# Substitutions in a nanobody directed at FliS

The target is the flagellar export chaperone FliS from Acidithiobacillus.

Target sequence: MPLSLPMEEARNVSMQQLPLMLTADPIRGLSGDRTDGLILLGLEGIVEYMRRIRVAIERRDAAAKKSAMERAQQIVQHLLVNLDEDLPTEQLLRLDSLYRYLLLKLAHANLFNEAQAILACRPIVDDLRGLWMVILSSSSEHSGSFSGQVDFERMLVG

Starting nanobody, numbered sequentially along the chain: EVQLVESGGGLVQAGGSLRLSCAASGFTFIFDIMTWYRQAPGKEREWVAAISFSGRRKYADSVKGRFTISRDNSKNTVYLQMNSLKPEDTAVYYCNVLEIRIGEPDKTYWGQGTQVTVSS

The predicted pose of the binder on its target:
Amino acid sequence: MPLSLPMEEARNVSMQQLPLMLTADPIRGLSGDRTDGLILLGLEGIVEYMRRIRVAIERRDAAAKKSAMERAQQIVQHLLVNLDEDLPTEQLLRLDSLYRYLLLKLAHANLFNEAQAILACRPIVDDLRGLWMVILSSSSEHSGSFSGQVDFERMLVG
Amino acid sequence: EVQLVESGGGLVQAGGSLRLSCAASGFTFIFDIMTWYRQAPGKEREWVAAISFSGRRKYADSVKGRFTISRDNSKNTVYLQMNSLKPEDTAVYYCNVLEIRIGEPDKTYWGQGTQVTVSS
């Protein structure tokens, strides 16, 4: 499922800048749209670093693998640590679970040097993107005027 | 086939304690969210407590400090320790499992429920 919200702005940022941007920019006074774009940009960054890890494994390039793996893990960890505790419980626990599972799968691929294990991580990132698209759309609609809360039972119909 | 069986319900005096269990079969607790719900007669079902596979816990305000959710993955079982019980806690308690499925829609399972009655 393609992501339509601020993708053009997200794609203009250099991939080498992503981890720094995510860690350095909580206080710039950016709009909510730009903060939302940073989350989705982070997910795109994870996908790109996973591609580099896969190539590095195939080429037996340990230094390139180490560098790309560290960057991917840093982005995932940053997104996990900065989860908003005020999110609805269902969304919060689901995001937490997906980020932690992604970290586990990346660590497995790193330990066993398996390019195929990296490919298996992509659906996890896609699920994260989908869930964030729902969350971010709801937040925009819930900007303090009228809202229904996503509850656990609505997440369970599926 | 996945089955969830709640147990541990019963009649207890106010101030007492009960421990509910939810045992899963046909499913291994690896990538899931386990939740307890309750429903009193004439009321809507309400969320009580949840635990993720990583052990992150959340509680409804009405039970914080009195209830503790935990899990034992070696027994495929989730627990709800209920202390300082009040008549208001009287309800049928339901176990729910949300199976997170990568690349597929999540799947949910419900137990049949266990009755908890707290007398004054």
């Amino acid at each position: 499922m393609p992501l339509s919200l601020p993708m053009e702005e997200a794609r203009n940022v250099s991939m080498q800048q992503l981890p720094l941007m995510l860690t350095a920019d909580p206080i710039r006074g950016l709009s909510g749209d730009r903060t939302d774009g940073l989350i989705l940009l982070g997910l795109e960054g994870i996908v790109e670093y996973m591609r580099r890890i896969r190539v590095a494994i195939e080429r037996r390039d340990a230094a390139a693998k180490k560098s790309a793996m560290e960057r991917a893990q840093q982005i995932v960890q940053h997104l996990l640590v900065n989860l908003d505790e005020d999110l609805p419980t269902e969304q919060l626990l689901r995001l937490d679970s997906l980020y932690r599972y992604l970290l586990l799968k990346l660590a497995h691929a790193n330990l066993f040097n398996e390019a195929q294990a990296i490919l298996a991580c992509r659906p996890i990132v896609d699920d994260l993107r989908g869930l964030w698209m729902v969350i971010l759309s709801s937040s925009s609609e819930h900007s303090g005027s009228f809202s229904g809360q996503v509850d656990f039972e609505r997440m369970l119909v599926g | 086939e996945v089955q969830l069986v709640e147990s541990g319900g019963g009649l207890v005096q106010a101030g007492g304690s009960l421990r509910l269990s939810c045992a899963a079969s046909g499913f291994t607790f690896i990538f899931d969210i386990m939740t307890w719900y309750r429903q009193a007669p004439g009321k809507e079902r309400e969320w009580v407590a949840a635990i993720s596979f990583s052990g992150r816990r959340k509680y409804a305000d009405s039970v914080k400090g009195r209830f503790t959710i935990s899990r034992d993955n070696s027994k495929n079982t989730v627990y709800l320790q209920m202390n300082s019980l009040k008549p208001e806690d009287t309800a049928v308690y339901y176990c729910n499992v949300l199976e997170i499925r990568i690349g597929e829609p999540d799947k949910t399972y419900w137990g049949q429920g266990t009755q908890v009655t707290v007398s004054s």

All structures and binding effects described here are computed, and none is measured.

## S54G

Predicted binding to the target improves after S54G, and this variant becomes the incumbent, the best design so far. Ser54, in the binder's CDR2, forms a hydrogen bond to target Asp96, whereas glycine only grazes Asp96 and Arg100. The neighbors more than compensate: binder Ser52 takes over the bond to Asp96 and packs on Leu93, and the backbone of binder Phe53 gains a hydrogen bond to Ser97. Removing the side chain probably lets the loop settle against the target helix.

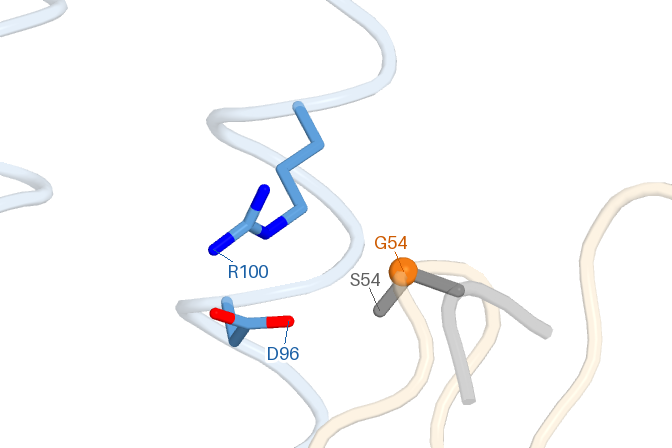
S54G beside target Asp96 and Arg100, with the old side chain in gray, the new one in orange and target residues in blue. Each close-up shows one of several predicted models, with close polar atoms joined by dashes; only those that persist from model to model count as bonds in the text.

## G103V

Introduced into the incumbent, G103V lowers the predicted affinity. Gly103, in CDR3, makes a backbone hydrogen bond to target Asp127. Valine loses that bond and merely brushes Pro123 and Asp127. A β-branched residue has less backbone freedom than glycine, which may keep the loop from presenting its main chain to the carboxylate. Gly103 stays.

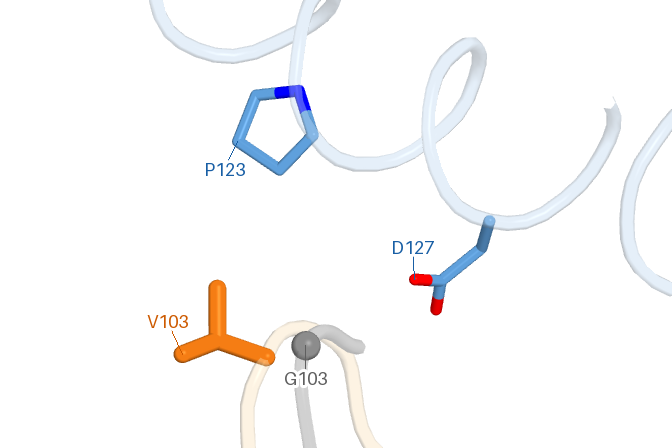
G103V with target Pro123 and Asp127.

## F53P

Following F53P, the binder is predicted to bind more weakly than the incumbent. Phe53 of CDR2 packs on target Ser97 and Tyr101 and hydrogen-bonds to Ser97 through its backbone. Proline keeps only the packing on Ser97, and binder Ile33 also loses touch with target Arg94. The small proline ring seems unable to cover the surface that the aromatic ring does, and the substitution is dropped.

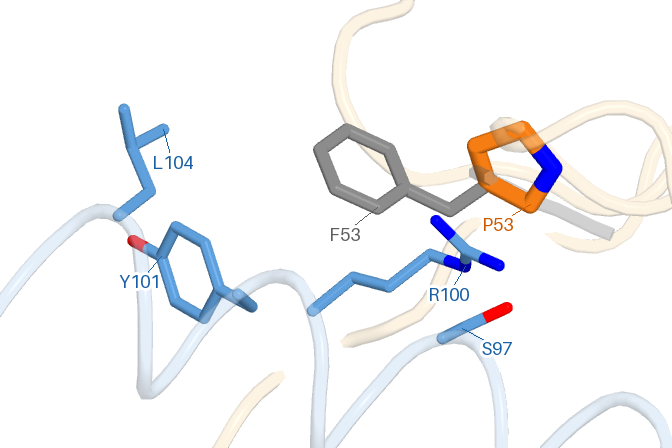
F53P with target Ser97, Arg100, Tyr101 and Leu104.

## S52R

Predicted binding falls sharply after S52R. In the incumbent, Ser52 of CDR2 rests on target Leu93 and hydrogen-bonds to Asp96. Arginine could in principle pair with that aspartate, but the variant yields no reliable model of the complex. The likely obstacle is size, since a site that suits serine may leave no room for so long a side chain. Ser52 is retained.

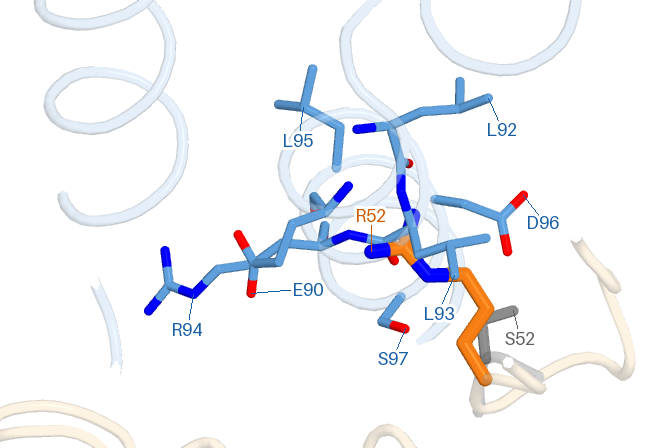
S52R, with the variant laid onto the earlier design's pose, near target Leu93, Asp96 and Ser97.

## R56N

R56N gives a much lower computed affinity than the incumbent's. Arg56, in CDR2, forms salt bridges with target Glu85 and Asp96 and packs on Leu92, Leu93 and Asp96, although it also lies near the like charge of target Arg100. With asparagine, the binder has no well-defined placement. A short, neutral amide presumably replaces neither the charge pairing nor the nonpolar stem of arginine, and Arg56 stays.

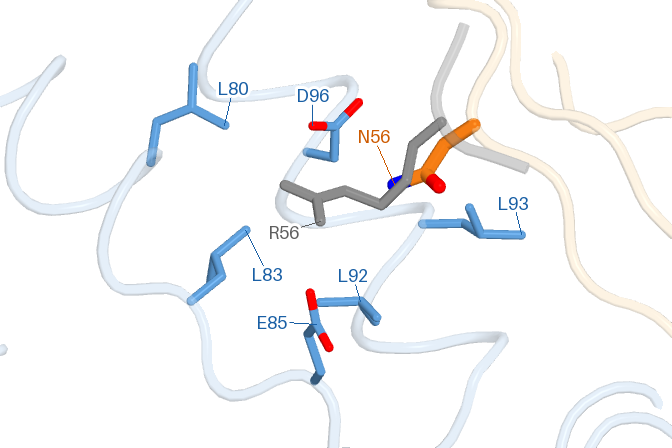
R56N with target Glu85, Leu92, Leu93 and Asp96.

## I102W

With I102W, the binder is expected to bind far more weakly. Ile102 of CDR3 packs on target Pro123 and Ile124, a nonpolar patch well matched to an aliphatic side chain. The tryptophan variant cannot be positioned with confidence. Its indole is also hydrophobic, so excess bulk or the wrong shape is the more plausible cause. The incumbent stands.

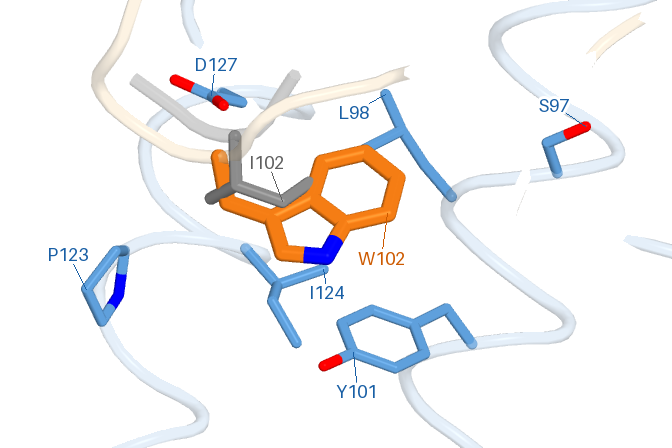
I102W with target Tyr101, Pro123, Ile124 and Asp127.

## T108D

Modelled binding is reduced after T108D. Thr108, late in CDR3, packs on Leu156 near the target's C-terminus, while aspartate makes no lasting contact. Threonine offers a methyl group to a leucine, whereas a carboxylate probably prefers to remain in water. The substitution is not kept.

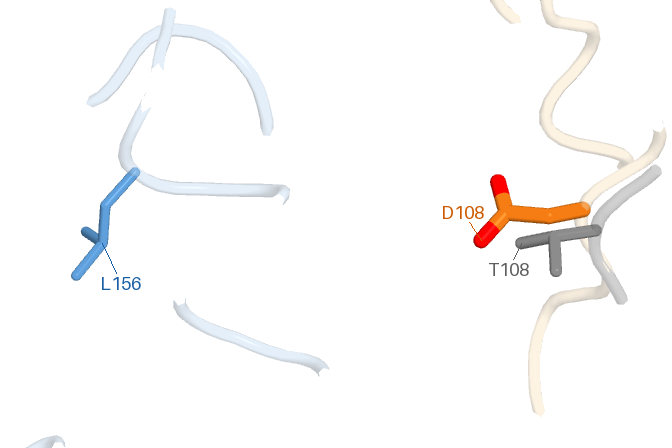
T108D with target Leu156.

## I100N

Placed in CDR3, I100N compromises the predicted affinity. Binder Ile100 packs on target Arg94, and asparagine hardly reaches it. Arginine has a hydrocarbon stem beneath its charged tip, so a nonpolar neighbor can suit it better than a polar one, as seems to happen here. Isoleucine is retained.

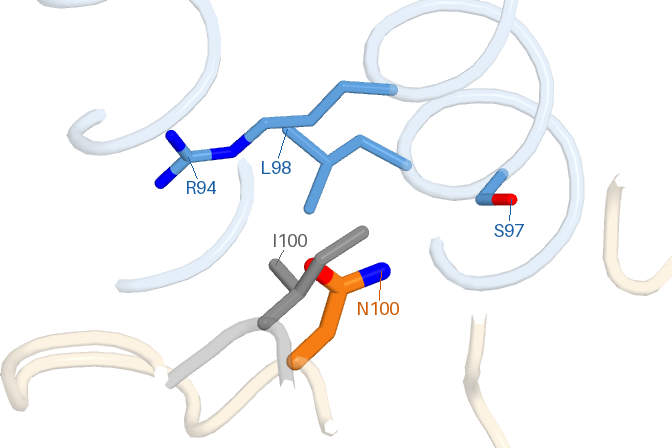
I100N with target Arg94, Ser97 and Leu98.

## F53I

Following F53I, the binder is predicted to bind much more weakly than the incumbent. The variant has no dependable bound model to set against the packing of Phe53 on target Ser97 and Tyr101 and its backbone bond to Ser97. Together with the proline result, this suggests that nonpolar character is not enough and that the flat ring matters. Phe53 stays.

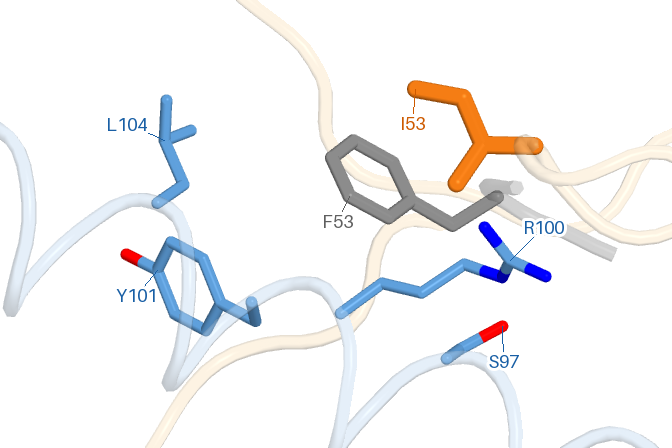
F53I with target Ser97, Arg100, Tyr101 and Leu104.

## K58H

Computed binding drops steeply after K58H, and the variant is set aside. Lys58 of CDR2 packs on Thr89 of the target, and histidine leaves the arrangement of the complex uncertain. This modest contact does not explain so large a loss. Histidine is shorter, stiffer and mostly neutral, so reach or positive charge near target Glu85 may be involved.

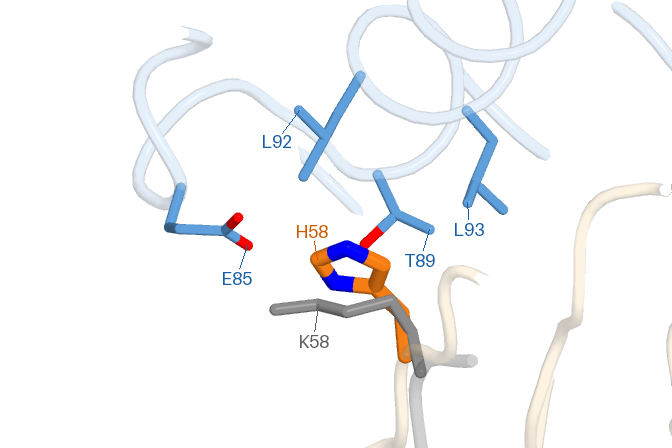
K58H with target Glu85, Thr89, Leu92 and Leu93.

## G54D

In the incumbent, G54D severely compromises the predicted affinity. Gly54 lies just within reach of target Asp96 and Arg100, and the aspartate variant produces no trustworthy complex. A carboxylate might pair with Arg100, but it would also approach the negative charge of Asp96 and fill space that glycine leaves free. Since glycine also outperforms serine, this position appears to favor having no side chain, and Gly54 is kept.

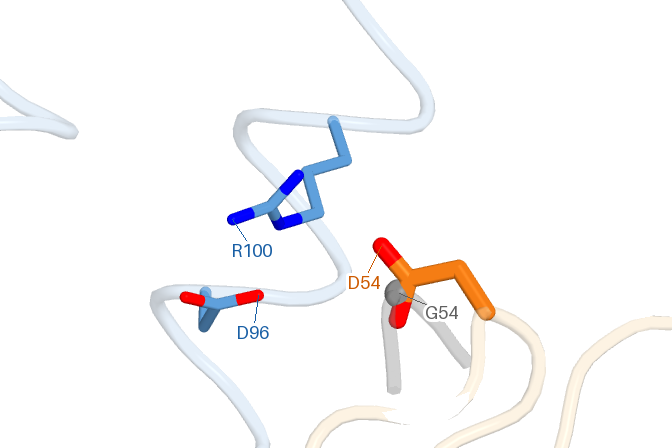
G54D with target Asp96 and Arg100.

## R56S

With R56S, the binder is expected to hold the target far less well. As with asparagine, no convincing bound arrangement emerges. Serine is too short to reproduce the packing on target Leu92 and Leu93, and it has no charge to offer Glu85 or Asp96. Both replacements imply that these interactions outweigh any repulsion from target Arg100, so Arg56 remains.

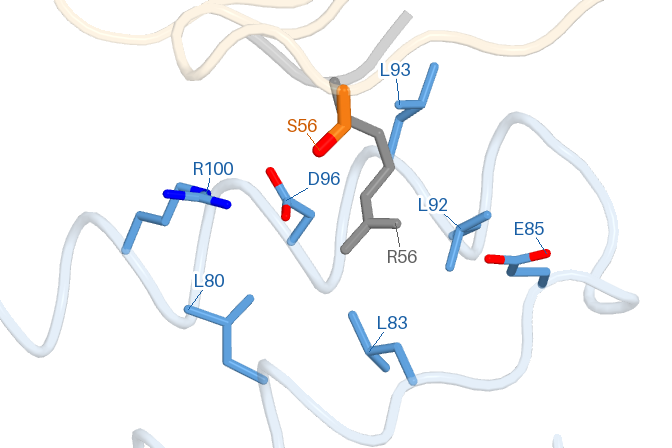
R56S with target Glu85, Leu92, Leu93, Asp96 and Arg100.

## F31L

Predicted binding improves greatly after F31L, and the variant becomes the new incumbent. Phe31, in CDR1, packs on target Ser97, Leu98 and Tyr101. Leucine keeps Ser97 and Tyr101 but gives up the target's Leu98, while the binder's own Leu98, in CDR3, comes to pack on target Arg94. The smaller side chain may let the loops seat more comfortably, although the contacts alone do not account for the size of the gain.

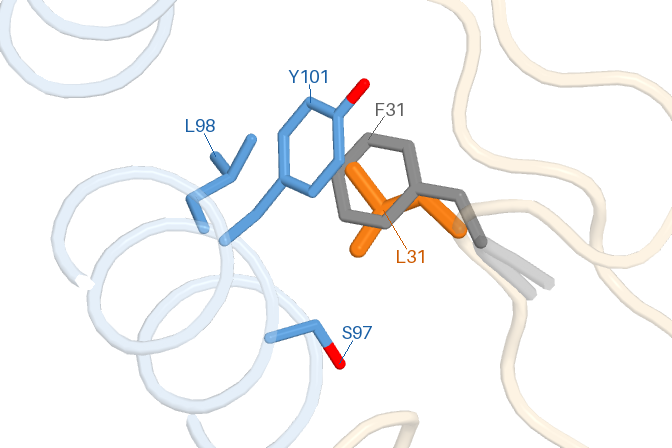
F31L with target Ser97, Leu98 and Tyr101.

## F53L

Introduced into the new incumbent, F53L lowers the computed affinity. Phe53 now spreads across target Ser97, Arg100 and Tyr101, with its backbone still bonded to Ser97. Leucine loses the hydrogen bond and retains only a glancing contact with Ser97. Proline, isoleucine and leucine all fall short, which points to a need for a broad aromatic face. Phe53 is retained.

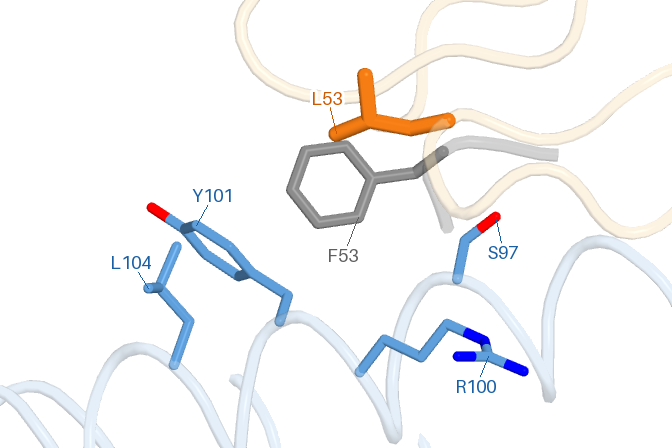
F53L with target Ser97, Arg100, Tyr101 and Leu104.

## S52R in the Leu31 background

Following S52R, this binder is predicted to bind much more weakly than the incumbent. Ser52 still packs on target Leu93 and hydrogen-bonds to Asp96, and arginine again leaves no credible model of the complex. The change in CDR1 apparently creates no extra room at this CDR2 site, and serine stays.

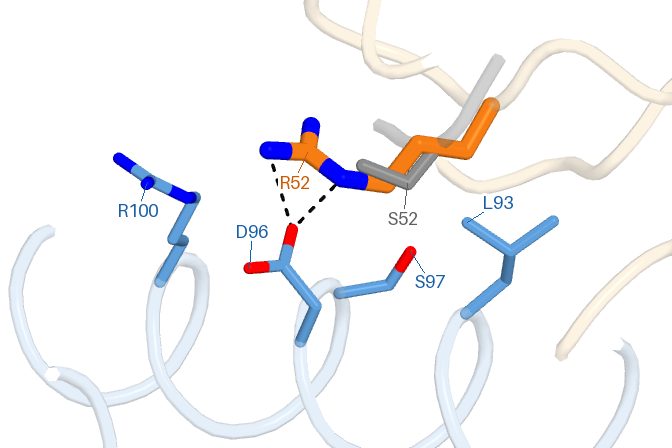
S52R with target Leu93, Asp96, Ser97 and Arg100.

## L98I

Predicted binding is essentially unchanged after L98I. The binder's Leu98 packs on target Arg94, whereas isoleucine has no persistent contact with the target. Losing this interaction at little cost suggests that it is peripheral, and that it is not the main source of the gain from F31L. With no advantage to the variant, the incumbent keeps leucine.

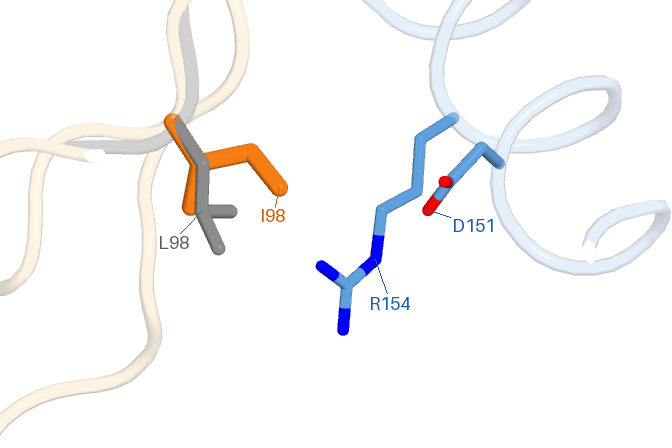
L98I, with the old binder laid onto the new pose, shown with target Asp151 and Arg154.

## I30D

I30D raises the predicted affinity and is carried forward in a new incumbent. Ile30 of CDR1 has no stable contact with the target, but aspartate packs on target Tyr101 and hydrogen-bonds to it. A carboxylate is a good acceptor for a tyrosine hydroxyl, which probably explains its value here. Binder Ser52 also gains packing on Asp96 and Phe53 extends to Leu104, while binder Leu98 lets go of Arg94.

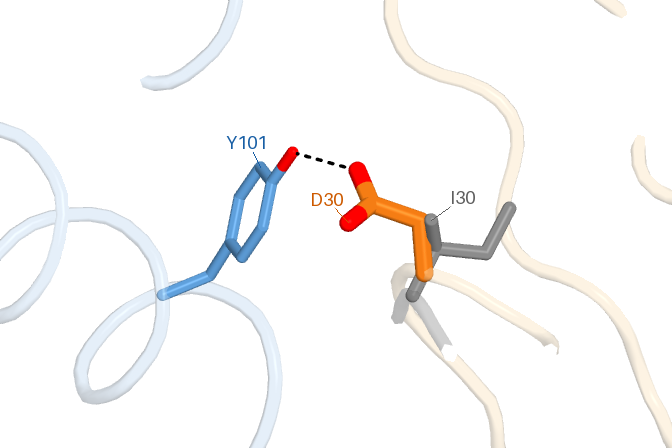
I30D, with the old binder laid onto the new pose, beside target Tyr101.

## L31M

Following L31M, the binder is predicted to bind far more weakly, and Leu31 is kept. Methionine preserves leucine's packing on target Ser97 and Tyr101 and also reaches target Leu98. Binder Thr35 gains a contact with target Phe152, but binder Phe53 loses its packing on Arg100 and Tyr101. Both methionine and phenylalanine touch the target's Leu98, and both fare worse than leucine. A longer side chain here may therefore disturb the fit of the surrounding loops.

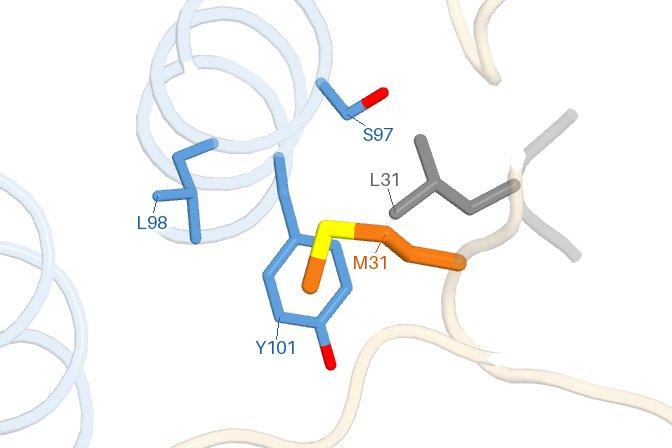
L31M with target Ser97, Leu98 and Tyr101.

## The resulting design

The best design overall carries I30D+F31L+S54G. It is predicted to bind far better than the starting nanobody, and its interface is modelled with confidence.

Final sequence: EVQLVESGGGLVQAGGSLRLSCAASGFTFDLDIMTWYRQAPGKEREWVAAISFGGRRKYADSVKGRFTISRDNSKNTVYLQMNSLKPEDTAVYYCNVLEIRIGEPDKTYWGQGTQVTVSS

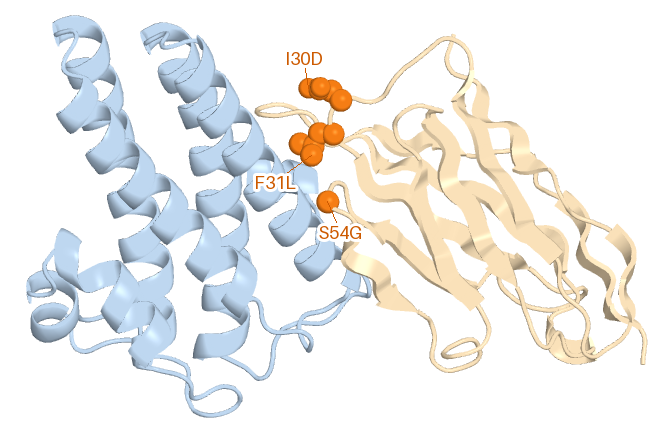
The whole final complex, with the target in pale blue, the binder in pale orange and the side chains that differ from the start as orange spheres.

## What FliS asks of a binder

The predictions favor a binder that fits closely along the helical surface from target Thr89 to Leu104, with CDR2 carrying much of the interface. Binder positions 56 and 58 favor long, positive side chains: in the final model, Arg56 pairs with target Glu85 and Asp96, Lys58 pairs with Glu85, and both lie on Leu92 and Leu93. Position 52 favors a small hydrogen-bonding residue facing Asp96. Position 53 favors an aromatic ring across Ser97, Arg100, Tyr101 and Leu104, and position 54 favors glycine.

In CDR1, the preferred pairing is a hydrogen-bond acceptor at position 30 for target Tyr101 and a compact leucine at 31. In CDR3, the models favor isoleucine at 100 against target Arg94, isoleucine at 102 against Pro123 and Ile124, and glycine at 103 for the backbone bond to Asp127. Binder Ile33 packs on Leu93 and Arg94, and binder Asp106 forms a salt bridge with Arg94, although neither position is varied.

The predictions disfavor added bulk at binder positions 52, 54, 102 and 103, shorter neutral residues at 56 and 58, and aliphatic replacements for Phe53. They also disfavor asparagine at 100, aspartate at 108, and methionine or phenylalanine at 31. On this surface, a side chain that touches more of the target is not necessarily preferred over one that leaves its neighbors room to fit.